# Nanobody edits against an HK97 gp10 family phage protein

The target was an HK97 gp10 family phage protein, possibly a single domain of it. The modelled site combined two helical stretches, a run of strand and the neighbouring loops.

Target sequence: MIKVEKTADTLFRGIDNMMAGAKEDYIKMSTVGGKELSGYSKEQVDGWDDKIKVKAGQKYIKIVHDTGVFAFVNIHDNAKFKKGDIFKAAGYNKPALNSARGNVLEGNYYIQWQGPLYMDSQRRLRG

Starting nanobody (VHH): EVQLVESGGGVVQPGGSLRLSCAASGFTFSNYIMSWVRQAPGKGPEWVSSILGDGSETMYADSVKGRFTISRDNSKNTLYLQMNSLRPEDTALYYCAKDLNKGNPFPRSSQGTLVTVSS

Numbering is sequential along each chain and follows no antibody scheme. Every structure and outcome here was computed, with each verdict coming from a modelled interface and none from an assay. Each step edited the current lead, the best design up to that point.

## Beside target residues 10 to 16

Step 1 combined E57→S in the binder's second recognition loop (CDR2) with D99→L in its third (CDR3), and was predicted to be very harmful. Binder E57 had rested against target T10, L11 and F12, hydrogen-bonded to the backbone of the last two and formed a salt bridge with K83. Binder D99 had touched target K55. The variant could not be placed reliably, and the loss of either carboxylate might have been responsible.

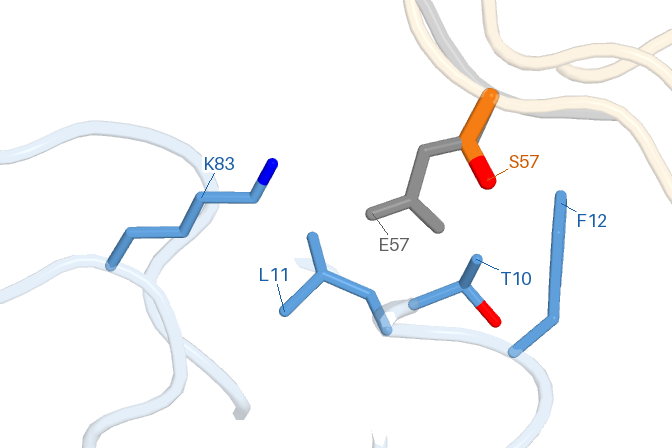
E57→S laid onto the earlier pose, with the old side chain gray, the new one orange and target T10, L11, F12 and K83 blue. These views use one predicted model apiece and draw its polar contacts as dashes; only those that persist from model to model count as bonds in the text.

In step 2, K102→S in CDR3 sharply decreased predicted affinity. The lysine had formed a salt bridge with target D16, and without it no dependable binding mode emerged. Serine was probably too short to reach that acidic residue.

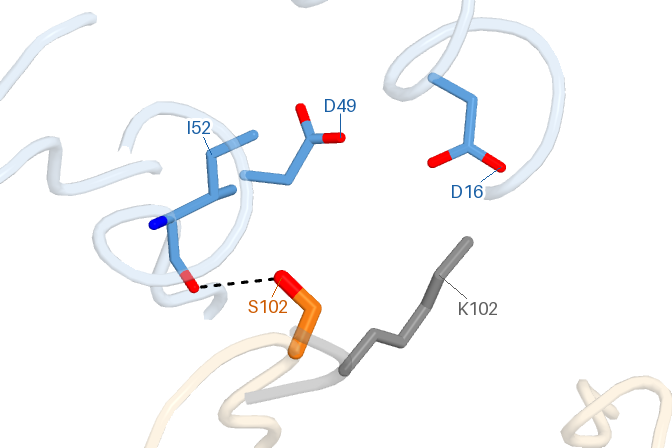
K102→S with target D16, D49 and I52.

Step 3 paired N31→Q in CDR1 with E57→F and was predicted to be strongly deleterious. Binder N31 had hydrogen-bonded to target Q58. The new pose was uncertain, but phenylalanine cannot accept the backbone hydrogen bonds that binder E57 had made, a plausible cost alongside any from lengthening residue 31.

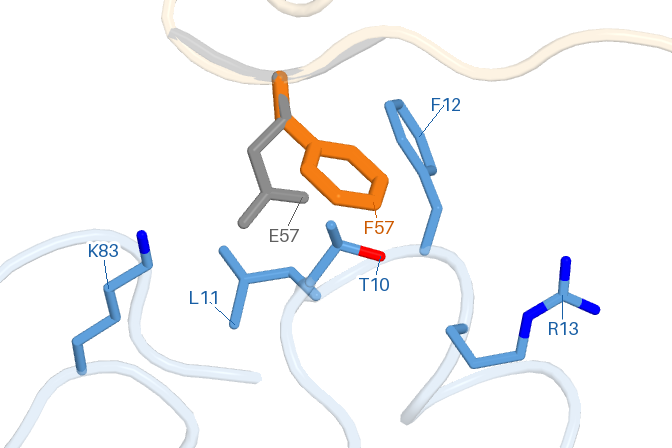
E57→F laid onto the earlier pose beside target T10, L11, F12, R13 and K83.

With L52→F and E57→D, both in CDR2, step 4 brought a large decrease in predicted affinity. Binder L52 had leaned on target F12, and the variant found no convincing placement. A ring might have crowded that spot, or the shorter acid might have lost reach; this step could not separate the two.

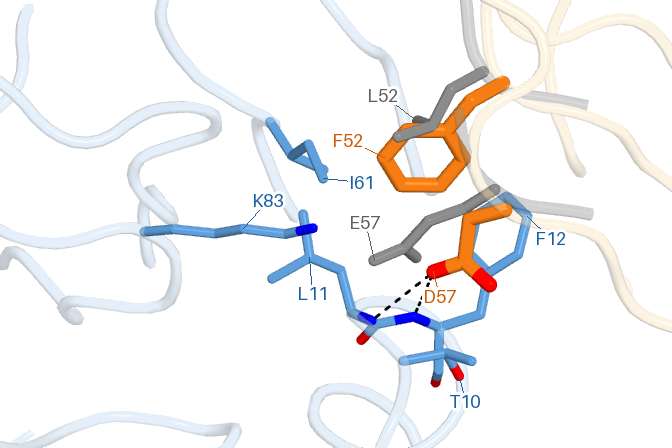
E57→D and L52→F with target T10, L11, F12, I61 and K83.

## Around target F12 and V54

Step 5, I33→F in CDR1 plus D54→M in CDR2, was predicted to be highly harmful. Binder I33 had fitted among target F12, V54 and A56, while binder D54 had hydrogen-bonded to target H76. No trustworthy pose remained. Extra bulk in the hydrophobic patch and the loss of a polar partner for the histidine were both possible causes.

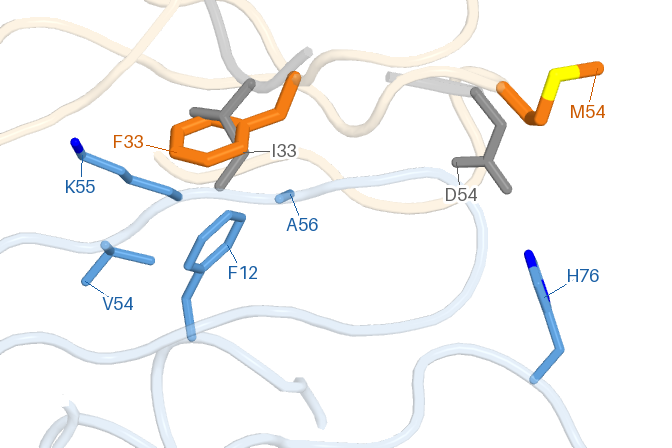
I33→F and D54→M with target F12, V54, K55, A56 and H76.

Step 6 made the single CDR3 edit L100→K, and predicted affinity decreased steeply. The leucine had covered target F12 and V54, its backbone hydrogen-bonding to that of V54. The variant's position was unresolved, but lysine would presumably have brought a charge onto a greasy surface, where shedding its surrounding water is costly.

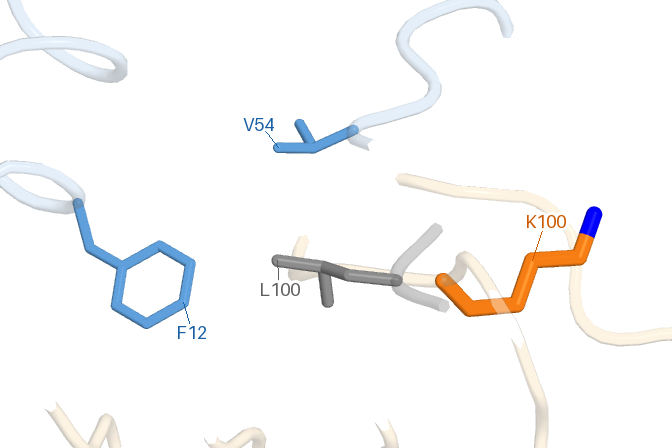
L100→K with target F12 and V54.

I33→L and L52→I, in step 7, were predicted to be harmful. Both original residues had touched target F12, and the variant could not be docked with confidence. Leucine and isoleucine differ only in where they branch, which suggested that shape mattered as well as hydrophobicity at one or both positions.

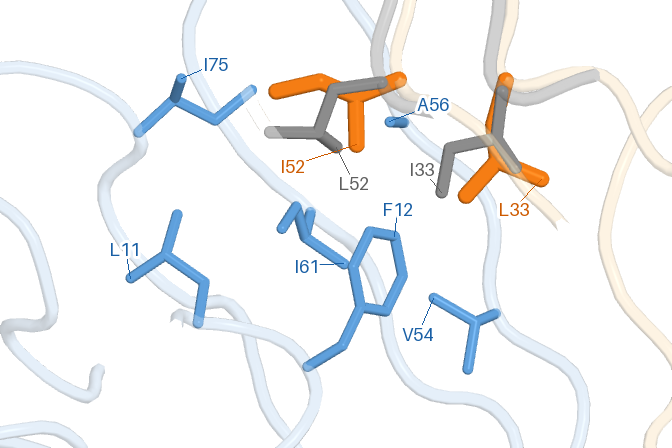
I33→L and L52→I with target L11, F12, V54, A56, I61 and I75.

Step 8 joined E57→D to the neighbouring T58→I and was predicted to be beneficial, so both entered the current lead. Aspartate kept the contacts with target T10, L11 and F12 and both hydrogen bonds to the backbone, but gave up the salt bridge to K83. Binder residue 58 only grazed target F12 before and after, so the contacts did not explain the gain. The tolerance of aspartate here did cast suspicion on L52→F in step 4.

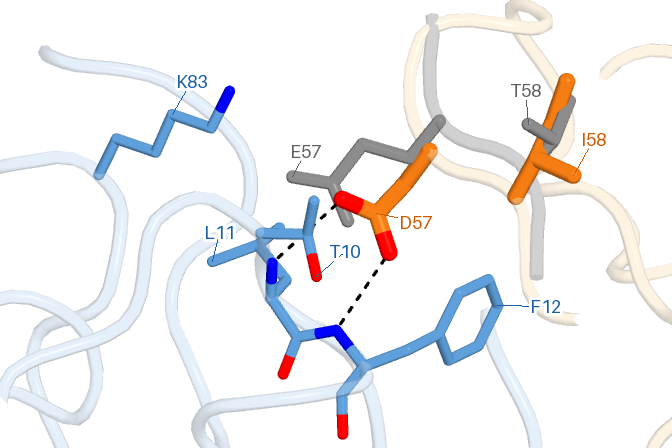
E57→D and T58→I with target T10, L11, F12 and K83.

## The target strand and its flanks

In step 9, the CDR3 edits D99→Y and G103→L were predicted to be severely deleterious. Binder D99 had lain against target K55, and binder G103 had skimmed target D49 and D50. No reliable complex emerged. Removing an acid beside a lysine, or replacing a flexible glycine with a hydrophobic residue beside two acids, could each have hurt.

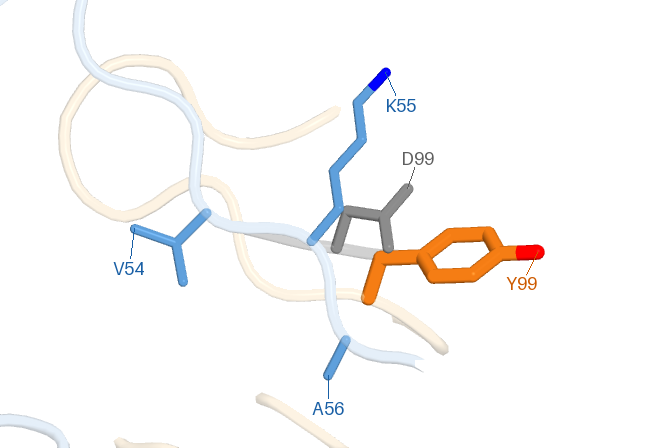
D99→Y with target V54, K55 and A56.

Step 10 introduced D54→S and G103→K, and predicted affinity decreased. The lysine settled against target D49 and D50 without forming a salt bridge, while the serine lost the hydrogen bond to target H76. Binder D57 gained a salt bridge to target K83 but lost its bond to the F12 backbone. The new contacts apparently did not repay the lost hydrogen bonds.

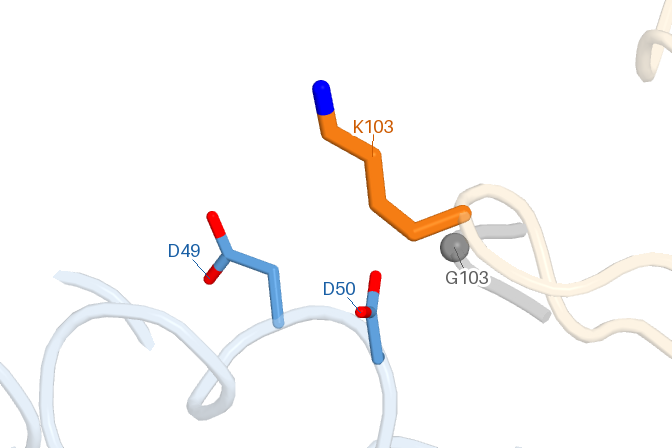
G103→K with target D49 and D50.

G53→P, alone in step 11, was predicted to be helpful and was carried forward. This CDR2 glycine had made no consistent contact, whereas proline sat against target A56. Elsewhere, the backbone of binder S30 bonded to target Q58, binder S50 met target F12, and binder D99 exchanged simple contact with target K55 for a salt bridge. Binder N31 lost its packing against target Q58. Proline restricts the backbone, so it may have steadied the loop as well as adding nonpolar contact.

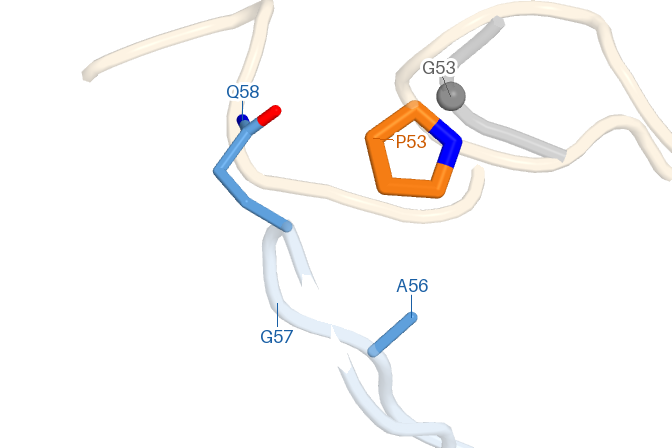
G53→P with target A56, G57 and Q58.

Step 12 tried M59→W, just beyond CDR2, and was predicted to be very harmful. Tryptophan touched target F12 and D16, as methionine had in the current lead. The losses lay elsewhere: binder S30, S50 and L52 gave up their respective interactions with target Q58, F12 and I75. The large, rigid ring probably shifted the binder where flexible methionine had fitted.

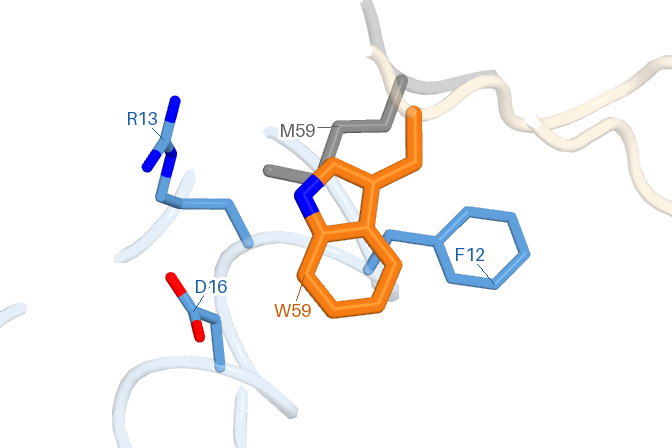
M59→W with target F12, R13 and D16.

For step 13, L52→F came with D99→N, and predicted affinity decreased greatly. Binder L52 had been nestled among target F12, I61 and I75, and neutral asparagine could not keep the salt bridge to target K55. The pose was again uncertain. Both variants carrying L52→F had fared badly, consistent with limited room, though neither isolated the edit.

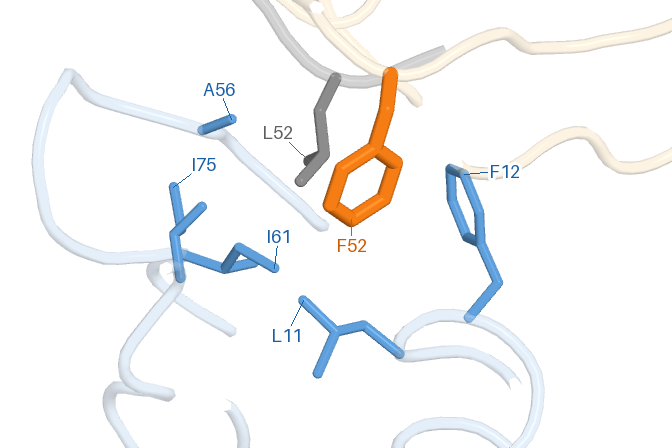
L52→F with target L11, F12, A56, I61 and I75.

## CDR1 and CDR3 across the site

Step 14 combined S30→R in CDR1 with K102→Y; predicted affinity increased, and the pair joined the current lead. Tyrosine replaced the salt bridge to target D16 with a hydrogen bond, and kept the packing and backbone pairing that lysine had by then made with target I52. Arginine only brushed target Q58, losing the serine's backbone bond, and binder M59 left target D16. Neither edit could be credited alone. Read with step 2, the result suggested that position 102 needed reach and a hydrogen-bond donor more than a charge.

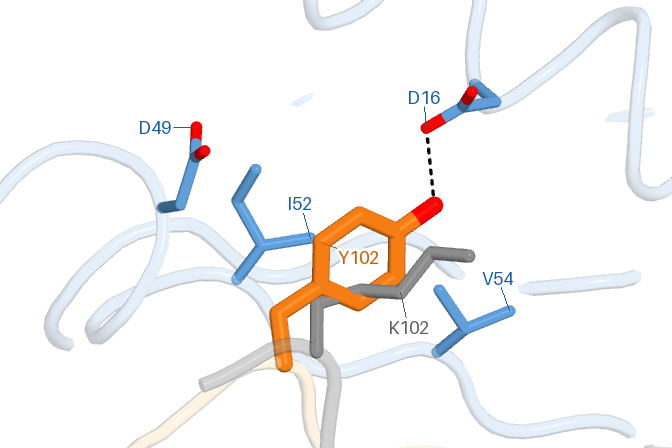
K102→Y with target D16, D49, I52 and V54.

I33→T and D54→Y, in step 15, were predicted to be strongly deleterious. Binder I33 had spanned target F12, V54, K55 and A56, and binder D54 had still bonded to target H76. The variant had no credible pose. Threonine offered less hydrophobic surface, and tyrosine may have been too long to keep the histidine bond.

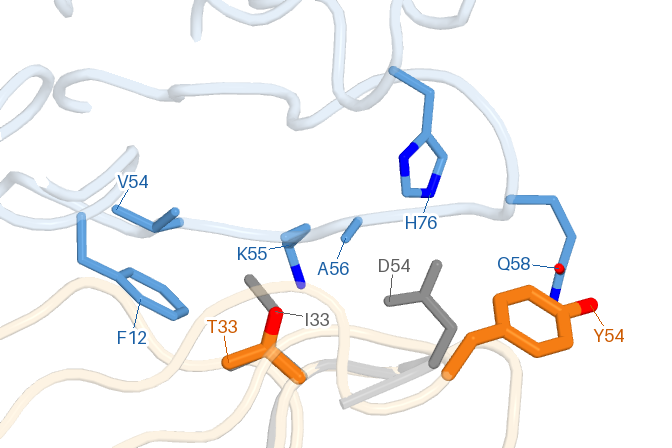
I33→T and D54→Y laid onto the earlier pose beside target F12, V54, K55, A56, Q58 and H76.

Step 16 placed N101→Y and G103→R in CDR3, and predicted affinity decreased sharply. Both original residues had made only glancing contacts. The new tyrosine lay against target K53 and the arginine formed a salt bridge with target D16. Binder Y102 also pressed against D16, but lost both its packing and its backbone bond with target I52. The loop seemed to have bought new contacts by loosening its hold on the strand.

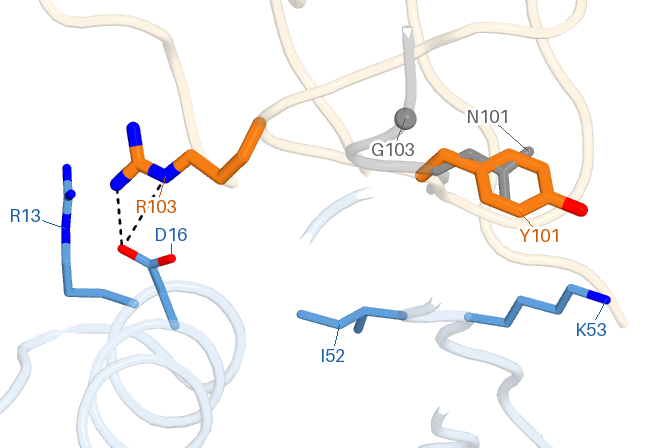
G103→R and N101→Y with target R13, D16, I52 and K53, the old binder laid onto the new pose.

In step 17, L100→W with N104→T was predicted to be highly harmful. Tryptophan kept target F12 and V54 and reached I15, but the backbone bond to V54 disappeared. Position 104 gained a backbone hydrogen bond to target D50, and binder Y102 added contacts with target D16 and D49. Meanwhile binder N31, I33 and L52 lost their respective interactions with target Q58, K55 and I75. The bulky ring may have displaced the neighbouring loops, although its effect was not isolated.

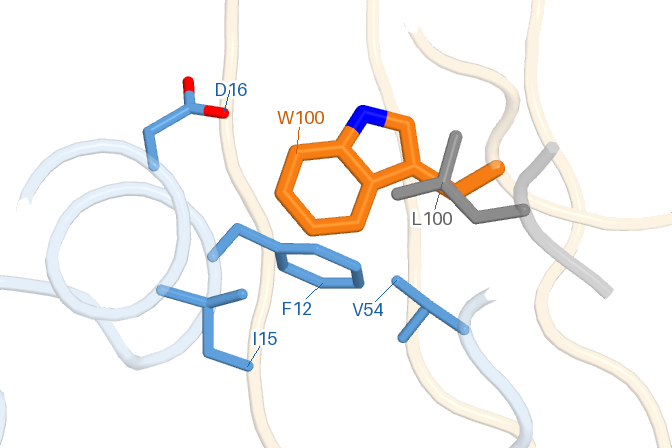
L100→W with target F12, I15, D16 and V54.

## The whole interface

The best design came from step 14 and carried S30→R, G53→P, E57→D, T58→I and K102→Y. Its interface was confidently modelled, and its predicted affinity was far above that of the start.

Final nanobody: EVQLVESGGGVVQPGGSLRLSCAASGFTFRNYIMSWVRQAPGKGPEWVSSILPDGSDIMYADSVKGRFTISRDNSKNTLYLQMNSLRPEDTALYYCAKDLNYGNPFPRSSQGTLVTVSS

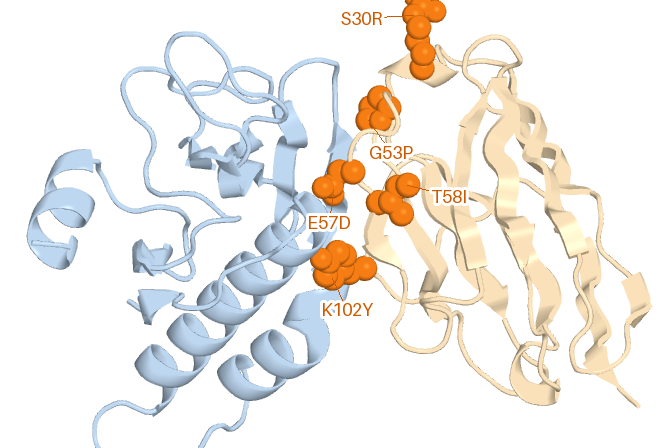
The final complex, with the target pale blue, the binder pale orange and side chains that differ from the start as orange spheres.

The predictions favored a closely fitted hydrophobic cover for target F12 and its surroundings, built from binder I33, L52, M59 and L100, with P53 against target A56. Medium-sized, nonaromatic side chains suited this centre. Around it they favored an acid at binder 57 for the backbone of target L11 and F12, and binder N31, D54 and D99 as polar partners for target Q58, H76 and K55 respectively, although these four positions were only edited in pairs. Position 102 was best served by a long hydrogen-bond donor able to reach target D16, with the backbones of binder 100 and 102 paired to target V54 and I52.

The predictions argued most directly against lysine at 100, serine at 102 and tryptophan at 59. Paired edits also cautioned against aromatic rings at 33, 52 and 100, against removing the acids, and against replacing G103. Above all, they disfavored extra contacts gained at the expense of the hydrogen bonds to the target's backbone.